The binder, an antibody Fv, covered a patch on uracil-DNA glycosylase from Zoogloeaceae that takes in a strand, a short helix and the loops beside them. Aromatic and aliphatic side chains share this surface with arginines, an aspartate and exposed backbone groups.

Target sequence: MTNQDTAHAPDCKACAHYYITHDPTFPYGCRRLGFKTRRQPAQDVLASSGLPCMMFEPKGRRAGGRSGGG

Starting design: VH: EVQLVQSGAEVKKPGESLKISCKGSGYNFAGHLIGWVRQMPGKGLEWMGIIYPESSTIRYSPSFQGQVTISADKSISTAYLQWSSLKASDTAMYYCARTSLANLAIDFWGQGTLVTVSS VL: DIQMTQSPSSLSASVGDRVTITCRASQSVSNNLNWYQQKPGKAPKLLIYAASNLQSGVPSRFSGSGSGTDFTLTISSLQPEDFATYYCQQVYERPYTFGQGTKVEVK

The predicted pose of the binder on its target:
């Protein structure tokens, strides 16, 4: 895994604040930002601000969101 | 190039309704957060609430929940703040506030709308 | 709600002075702290976001530091245009509360 860059947004699926809204029009959400989105919230963050999300908080170490712990 | 232009000053009586506006230009309005901040005469800044126009998601400060309505019309790049029945204590400057999705900083402010409510 | 308390409420300073303003949160807000400058009759202007990041177009004499509950805005060498009121704002949790402000006046 390369540690490359400024354009690389955090993966929302690994974020403690990410959730599925079950709204077919705005299926994704971020609890920290408090809003529903059409695409991954990090994509909206980058598109609007030109910066990667600065509010990311990883899920706990034991969360199974990462395949095989690595 | 980014501008937030607010509607003009208002002089009202208690009990009247009011809707003030904030028109954004020079950026993708629907994809940015717009908040509202109150400043009473001689006082500090108070965060009132925020809207994401793309999804029409609104969050209010508890102090303002039920006291005002925040809305937006993304087809004309305009956010609104409205009261159904003004009180004298609503006398203040009201700023619209473009808020960064990345860090929740208010990176652009409107010029302010002075609302004066007096009998 | 998270309370934000600024110190001092006002200060007098001369051009060239180093000015330090502090902001204390009633609970940890991580790095989710912004600083604004407001001159009389004008809208506020963003200076610092995420505790320590300088907004584009803001002079490098402004800097921010701290995390958790204690934050500092520093002006390394005060200029005539820096006489203003300064506000901190936490954005860790809604409502995104401001400090009460610190007025920097000419001595």
């Amino acid at each position: 895994m390369t540690n490359q860059d400024t354009a690389h947004a955090p993966d929302c699926k690994a974020c403690a604040h990410y959730y599925i809204t079950h709204d077919p029009t705005f299926p994704y959400g971020c609890r920290r930002l408090g809003f529903k989105t059409r695409r991954q919230p990090a994509q909206d963050v980058l598109a609007s601000s030109g910066l990667p999300c600065m509010m990311f908080e990883p899920k706990g170490r034991r969360a199974g969101g990462r395949s095989g712990g690595g | 190039e980014v501008q937030l232009v607010q509607s003009g000053a208002e002089v009202k009586k208690p009990g009247e309704s009011l809707k003030i506006s904030c028109k954004g230009s020079g950026y993708n309005f629907a994809g940015h957060l717009i908040g509202w901040v109150r400043q009473m005469p001689g006082k500090g800044l108070e965060w009132m609430g925020i809207i994401y126009p793309e999804s029409s998601t609104i969050r209010y400060s508890p102090s303002f929940q039920g006291q005002v309505t925040i809305s937006a019309d993304k087809s004309i790049s305009t956010a609104y703040l409205q009261w159904s029945s003004l009180k004298a204590s609503d006398t203040a400057m009201y700023y619209c506030a473009r808020t960064s999705l990345a860090n929740l900083a208010i990176d652009f402010w409107g010029q302010g709308t002075l609302v004066t409510v007096s009998s | 709600d998270i309370q934000m308390t600024q110190s001092p409420s006002s200060l007098s300073a001369s051009v060239g002075d180093r000015v330090t303003i502090t902001c204390r949160a009633s609970q940890s807000v991580s790095n989710n702290l912004n600083w604004y400058q407001q001159k009389p009759g004008k809208a506020p202007k963003l200076l610092i976001y995420a505790a320590s990041n300088l907004q584009s177009g803001v002079p490098s004499r402004f800097s921010g530091s701290g995390s958790g509950t204690d934050f500092t805005l520093t002006i390394s060498s005060l200029q005539p245009e820096d006489f203003a009121t300064y506000y901190c704002q936490q954005v860790y949790e809604r409502p995104y509360t401001f400090g009460q402000g610190t007025k920097v006046e000419v001595k």

Every structure and outcome described here was computed, and none has been tested in the laboratory. Binder residues carry the prefix H: or L: for the heavy or light chain, and unprefixed residues belong to the target. Numbering runs sequentially along each chain rather than following an antibody scheme.

At the start, CDR-H2 lay along the strand at Gly34, Phe35 and Lys36. CDR-H3 reached Leu33, the helix at Asp44 and Val45, and the loop bearing Leu51, Met54 and Met55. The light chain met that loop and Arg32. Each step made one substitution in the parent sequence, meaning the best design so far, and was compared with it.

The first step, L:V91I in CDR-L3, was expected to leave affinity about the same. Valine had only grazed Met55, whereas the larger isoleucine packed against it and made a backbone hydrogen bond to Arg32. However, L:Asn32 lost Met55 and L:Tyr92 lost Arg32, so gains and losses may have cancelled. The parent sequence stayed as it was.

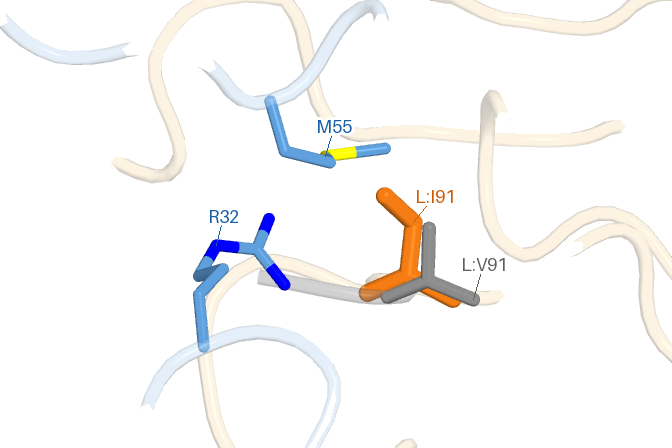
L:V91I beside Arg32 and Met55, with the old side chain gray, the new one orange and target residues blue. These views use one predicted model apiece and draw its polar contacts as dashes; the description keeps to bonds found in a majority of the models.

H:Y52V in CDR-H2 was expected to reduce affinity. The tyrosine had rested on Phe35 and hydrogen-bonded to Asp44, and a short valine would probably struggle to fill that space. The variant could not be placed on the target with confidence, so its contacts are unknown, and it was dropped.

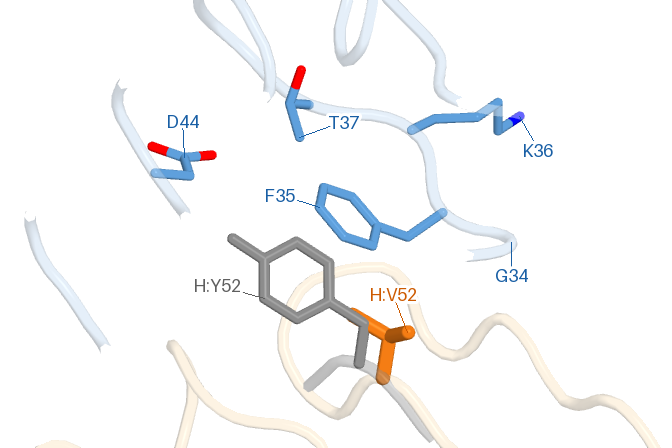
H:Y52V with Phe35, Lys36 and Asp44.

With L:N32F in CDR-L1, predicted affinity hardly moved. Asparagine had hydrogen-bonded to Arg32 and packed on Met55, while phenylalanine packed on both. Trading a polar bond for ring contact appeared to be an even exchange, and the asparagine remained.

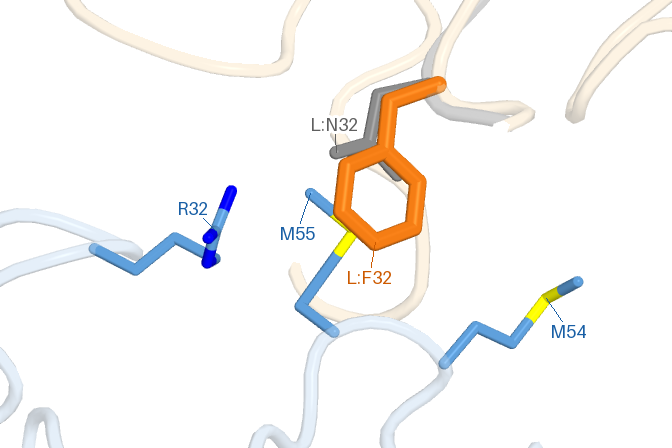
L:N32F near Arg32, Met54 and Met55.

H:L101F in CDR-H3 was expected to give a weaker binder. Leucine had lain against Asp44 and Val45, and the ring kept Val45 but swapped Asp44 for Leu33. Meanwhile L:Ala50 picked up Met54 and L:Asn32 lost Met55. A rigid ring may fit this helix less well than a branched chain, and leucine was retained.

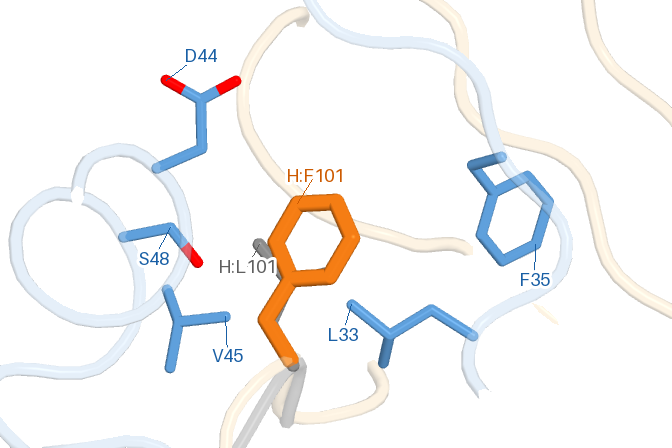
H:L101F among Leu33, Asp44 and Val45.

The framework substitution L:Y49N made no clear difference to expected affinity and was not kept. Tyrosine had covered Leu51 and Met54, but asparagine only brushed Met54, and L:Tyr92 came away from Arg32. That packing apparently contributed little.

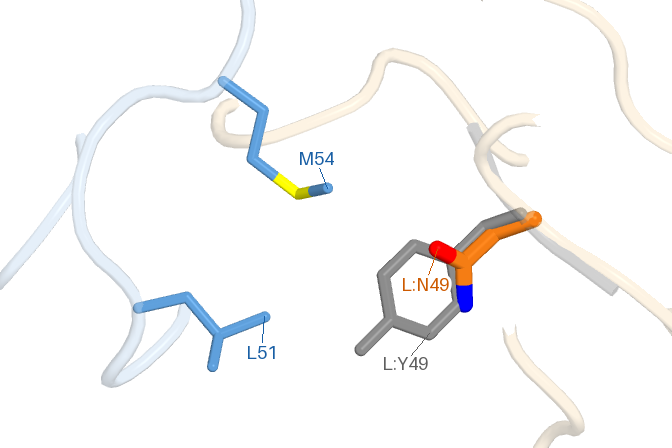
L:Y49N next to Leu51 and Met54.

L:R94N in CDR-L3 was expected to bind about as well as the parent sequence. The arginine's hydrogen bond to the Arg32 backbone disappeared, and asparagine found no lasting partner on the target. H:Arg59 formed new bonds to the backbone of Arg31 and Arg32, perhaps standing in for it. The substitution was set aside.

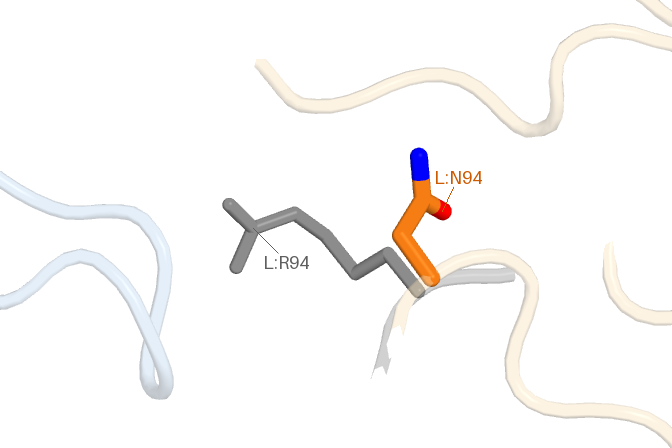
L:R94N, with the old binder overlaid on the new pose and no target residue near enough to draw.

A weaker binder was expected from H:Y52R. Arginine still packed on Phe35 and replaced the hydrogen bond to Asp44 with a salt bridge. Elsewhere, H:Ser55 lost both its packing and its hydrogen bond at Lys36, Leu33 passed from H:Leu104 to H:Leu101, and L:Val91 gained a backbone bond to Arg32. The charge pair seemingly could not make up for the missing ring and the looser hold on the strand, so tyrosine stayed.

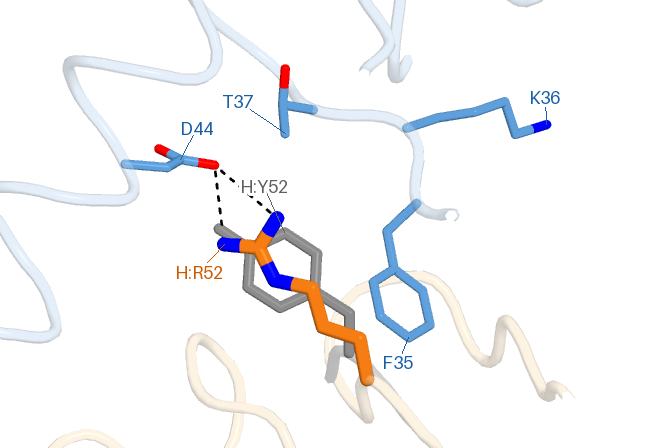
H:Y52R with Phe35, Lys36 and Asp44.

L:N32W was expected to enhance affinity. Tryptophan gave up the asparagine's hydrogen bond to Arg32 and spread over both Met54 and Met55. H:Asn103 and L:Tyr49 lost Met54 and L:Tyr92 lost its packing on Arg32, while L:Val91 gained a backbone bond to that arginine. Flexible methionines settle well against aromatic faces, and the broad indole probably helped by reaching both, which phenylalanine had not done. This variant became the parent sequence.

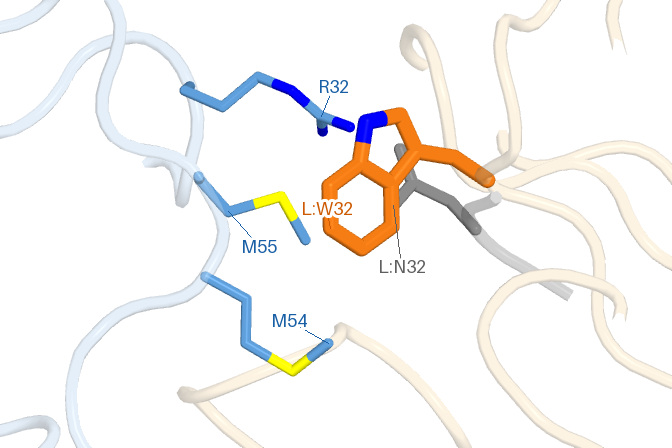
L:N32W beside Arg32, Met54 and Met55.

H:S55Y in CDR-H2 was expected to reduce affinity sharply. Serine had packed on Phe26 and Lys36 and bonded to the Lys36 backbone. Tyrosine kept Phe26 but left Lys36 for Thr37, Arg38 and Asp44, hydrogen-bonding to Asp44 and the Arg38 backbone.

Other new contacts appeared at Ser48, Phe35 and Gly34. Yet H:Thr57 lost the bond it made to the Lys36 backbone in the parent sequence, and H:Leu101 lost Phe35 and Asp44. The bulky ring probably pushed the loop out of its close fit, a reminder that extra contacts need not mean a better interface. It was discarded.

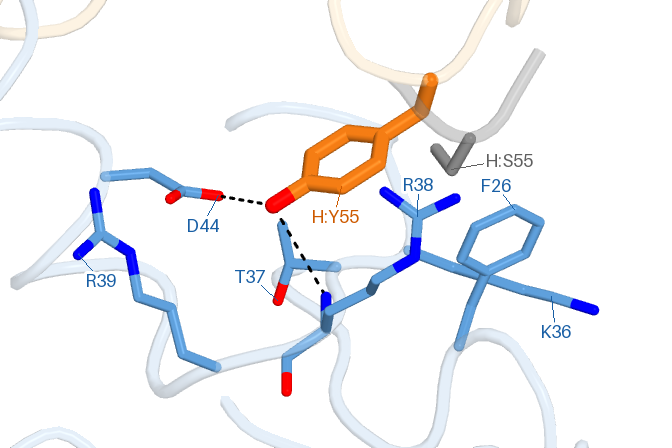
H:S55Y among Phe26, Lys36, Thr37, Arg38 and Asp44.

For H:Y52E, the expectation was a much weaker binder. Glutamate still touched Phe35 but made no bond to Asp44, whose like charge may have repelled it. Both H:Ser55 and H:Thr57 lost their bonds to the Lys36 backbone, and H:Leu101 lost Asp44. The parent sequence was again retained.

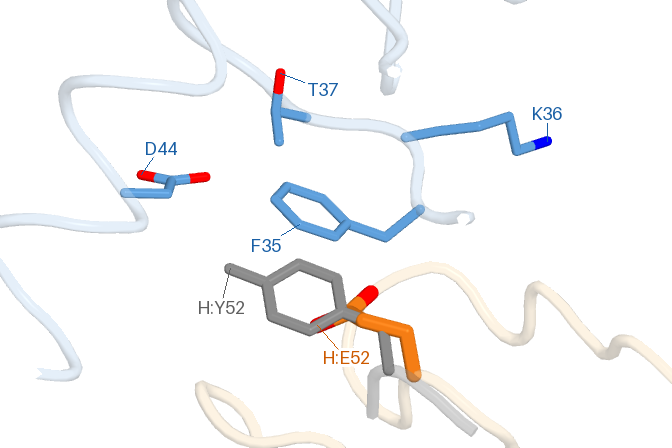
H:Y52E near Phe35, Lys36 and Asp44.

H:T57S in CDR-H2 was expected to produce a stronger binder, and it was carried forward alongside L:N32W. Like threonine, serine packed on Phe35 and hydrogen-bonded to the Lys36 backbone, so the contacts do not explain the gain. Removing a methyl group may have eased the fit against the strand.

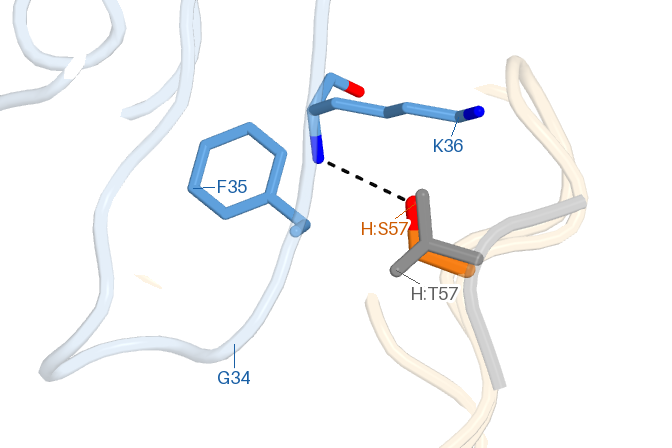
H:T57S alongside Gly34, Phe35 and Lys36.

Expected affinity was essentially unchanged by H:Y52F, which was not adopted. Phenylalanine kept the packing on Phe35 but had no hydroxyl to offer Asp44, and H:Leu101 added a contact with Leu33. Taken with the valine, arginine and glutamate variants, this suggested that the aromatic ring mattered here and the hydrogen bond was dispensable.

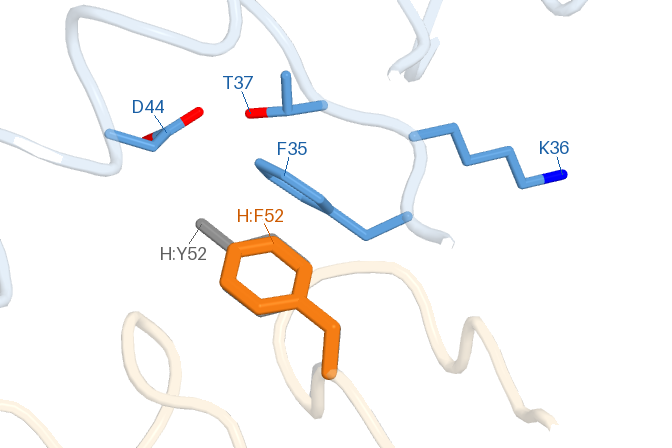
H:Y52F with Phe35, Lys36 and Asp44.

H:L101H was expected to reduce affinity. Histidine kept the leucine's contacts with Phe35 and Val45 but exchanged Asp44 for Leu33, while H:Gly31 gained a backbone bond to Ser48. Phenylalanine had made the same exchange, strengthening the inference that flat rings suit this site poorly. Leucine stayed in place.

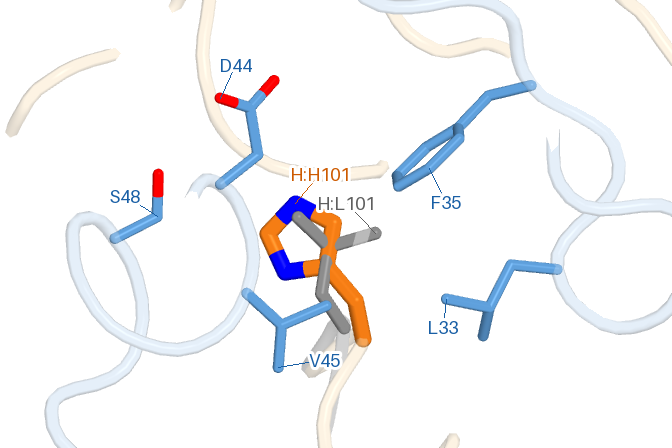
H:L101H among Leu33, Phe35, Asp44 and Val45.

L:Y92F in CDR-L3 gave a binder of about equal predicted strength. By now this position hydrogen-bonded to Arg32 through its own backbone, and phenylalanine did the same. The hydroxyl appeared to add little, and the parent sequence was unaltered.

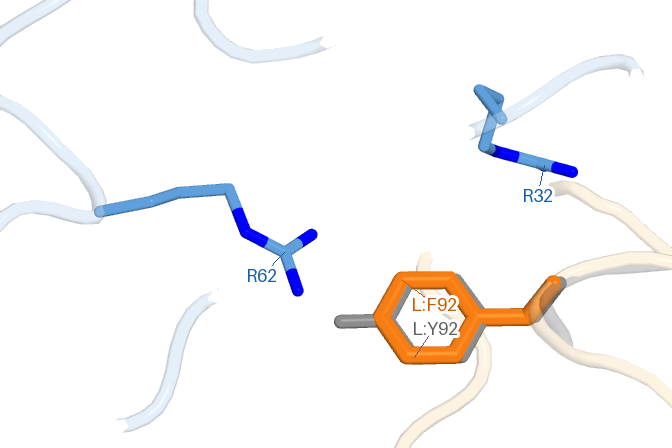
L:Y92F near Arg32 and Arg62.

Also in CDR-L3, L:Y96N was expected to give a weaker binder and was rejected. Tyrosine had only skimmed Arg32, and asparagine had no persistent target contact. So small a loss hardly explains the outcome. This part of the loop commonly lies against the heavy chain, so the ring may have supported the binder's own structure.

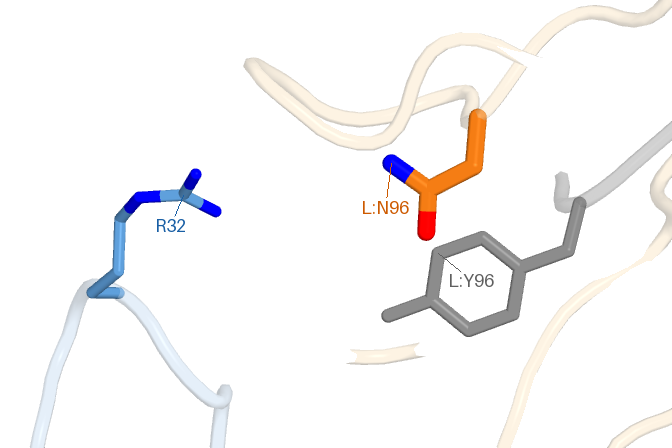
L:Y96N with Arg32.

H:A102Y in CDR-H3 was expected to enhance affinity. Alanine had touched Leu51 and made a backbone-to-backbone hydrogen bond with Met54. Tyrosine lacked that bond but packed across Ser49, Leu51, Pro52 and Met54. Covering this largely nonpolar loop with a ring probably outweighed the lost bond, and the substitution was kept.

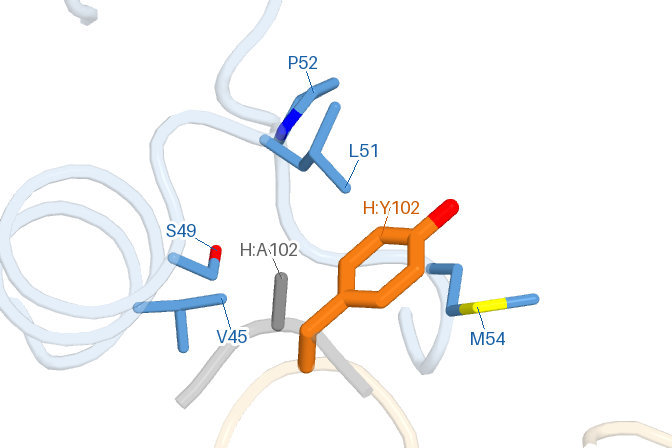
H:A102Y beside Ser49, Leu51, Pro52 and Met54.

The best design overall was therefore H:T57S/H:A102Y/L:N32W. It was expected to be a much stronger binder than the starting design, and its interface was modelled with confidence.

Final design: VH: EVQLVQSGAEVKKPGESLKISCKGSGYNFAGHLIGWVRQMPGKGLEWMGIIYPESSSIRYSPSFQGQVTISADKSISTAYLQWSSLKASDTAMYYCARTSLYNLAIDFWGQGTLVTVSS VL: DIQMTQSPSSLSASVGDRVTITCRASQSVSNWLNWYQQKPGKAPKLLIYAASNLQSGVPSRFSGSGSGTDFTLTISSLQPEDFATYYCQQVYERPYTFGQGTKVEVK

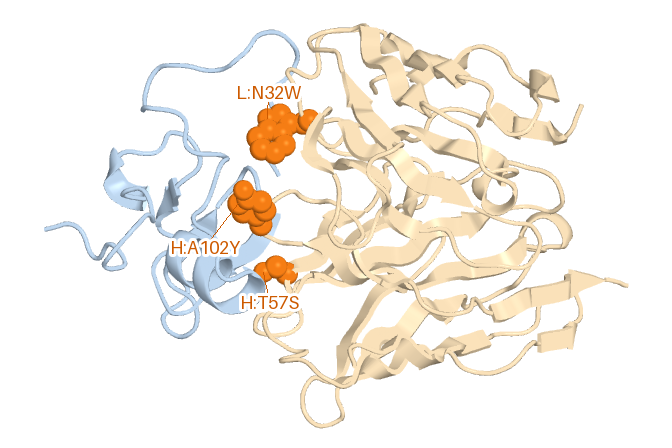
The whole final complex, with the target pale blue, the binder pale orange and the side chains that differ from the start as orange spheres.

For this target, the predictions favor broad aromatic side chains over the loop from Leu51 to Met55, with tyrosine at H:102 and tryptophan at L:32. Along the strand they favor an aromatic ring at H:52 against Phe35, and small serines at H:55 and H:57 that bond to the Lys36 backbone. Leucine was preferred at H:101 against the helix, as was tyrosine at L:96. The substitutions tried at L:49, L:91, L:92 and L:94 mattered little. The salt bridge from H:Glu54 to Arg38 and the contacts of H:His32 with Ser48 and H:Leu104 with Leu33 and Met55 were present in the final design, but those positions were never varied.

The predictions argue against a short or charged side chain at H:52, especially an acid near Asp44, against bulk at H:55, and against rings at H:101. Every variant that lost a hydrogen bond to the Lys36 backbone was expected to bind more weakly, so the modelled interfaces favor preserving that close fit while adding coverage of the methionine loop.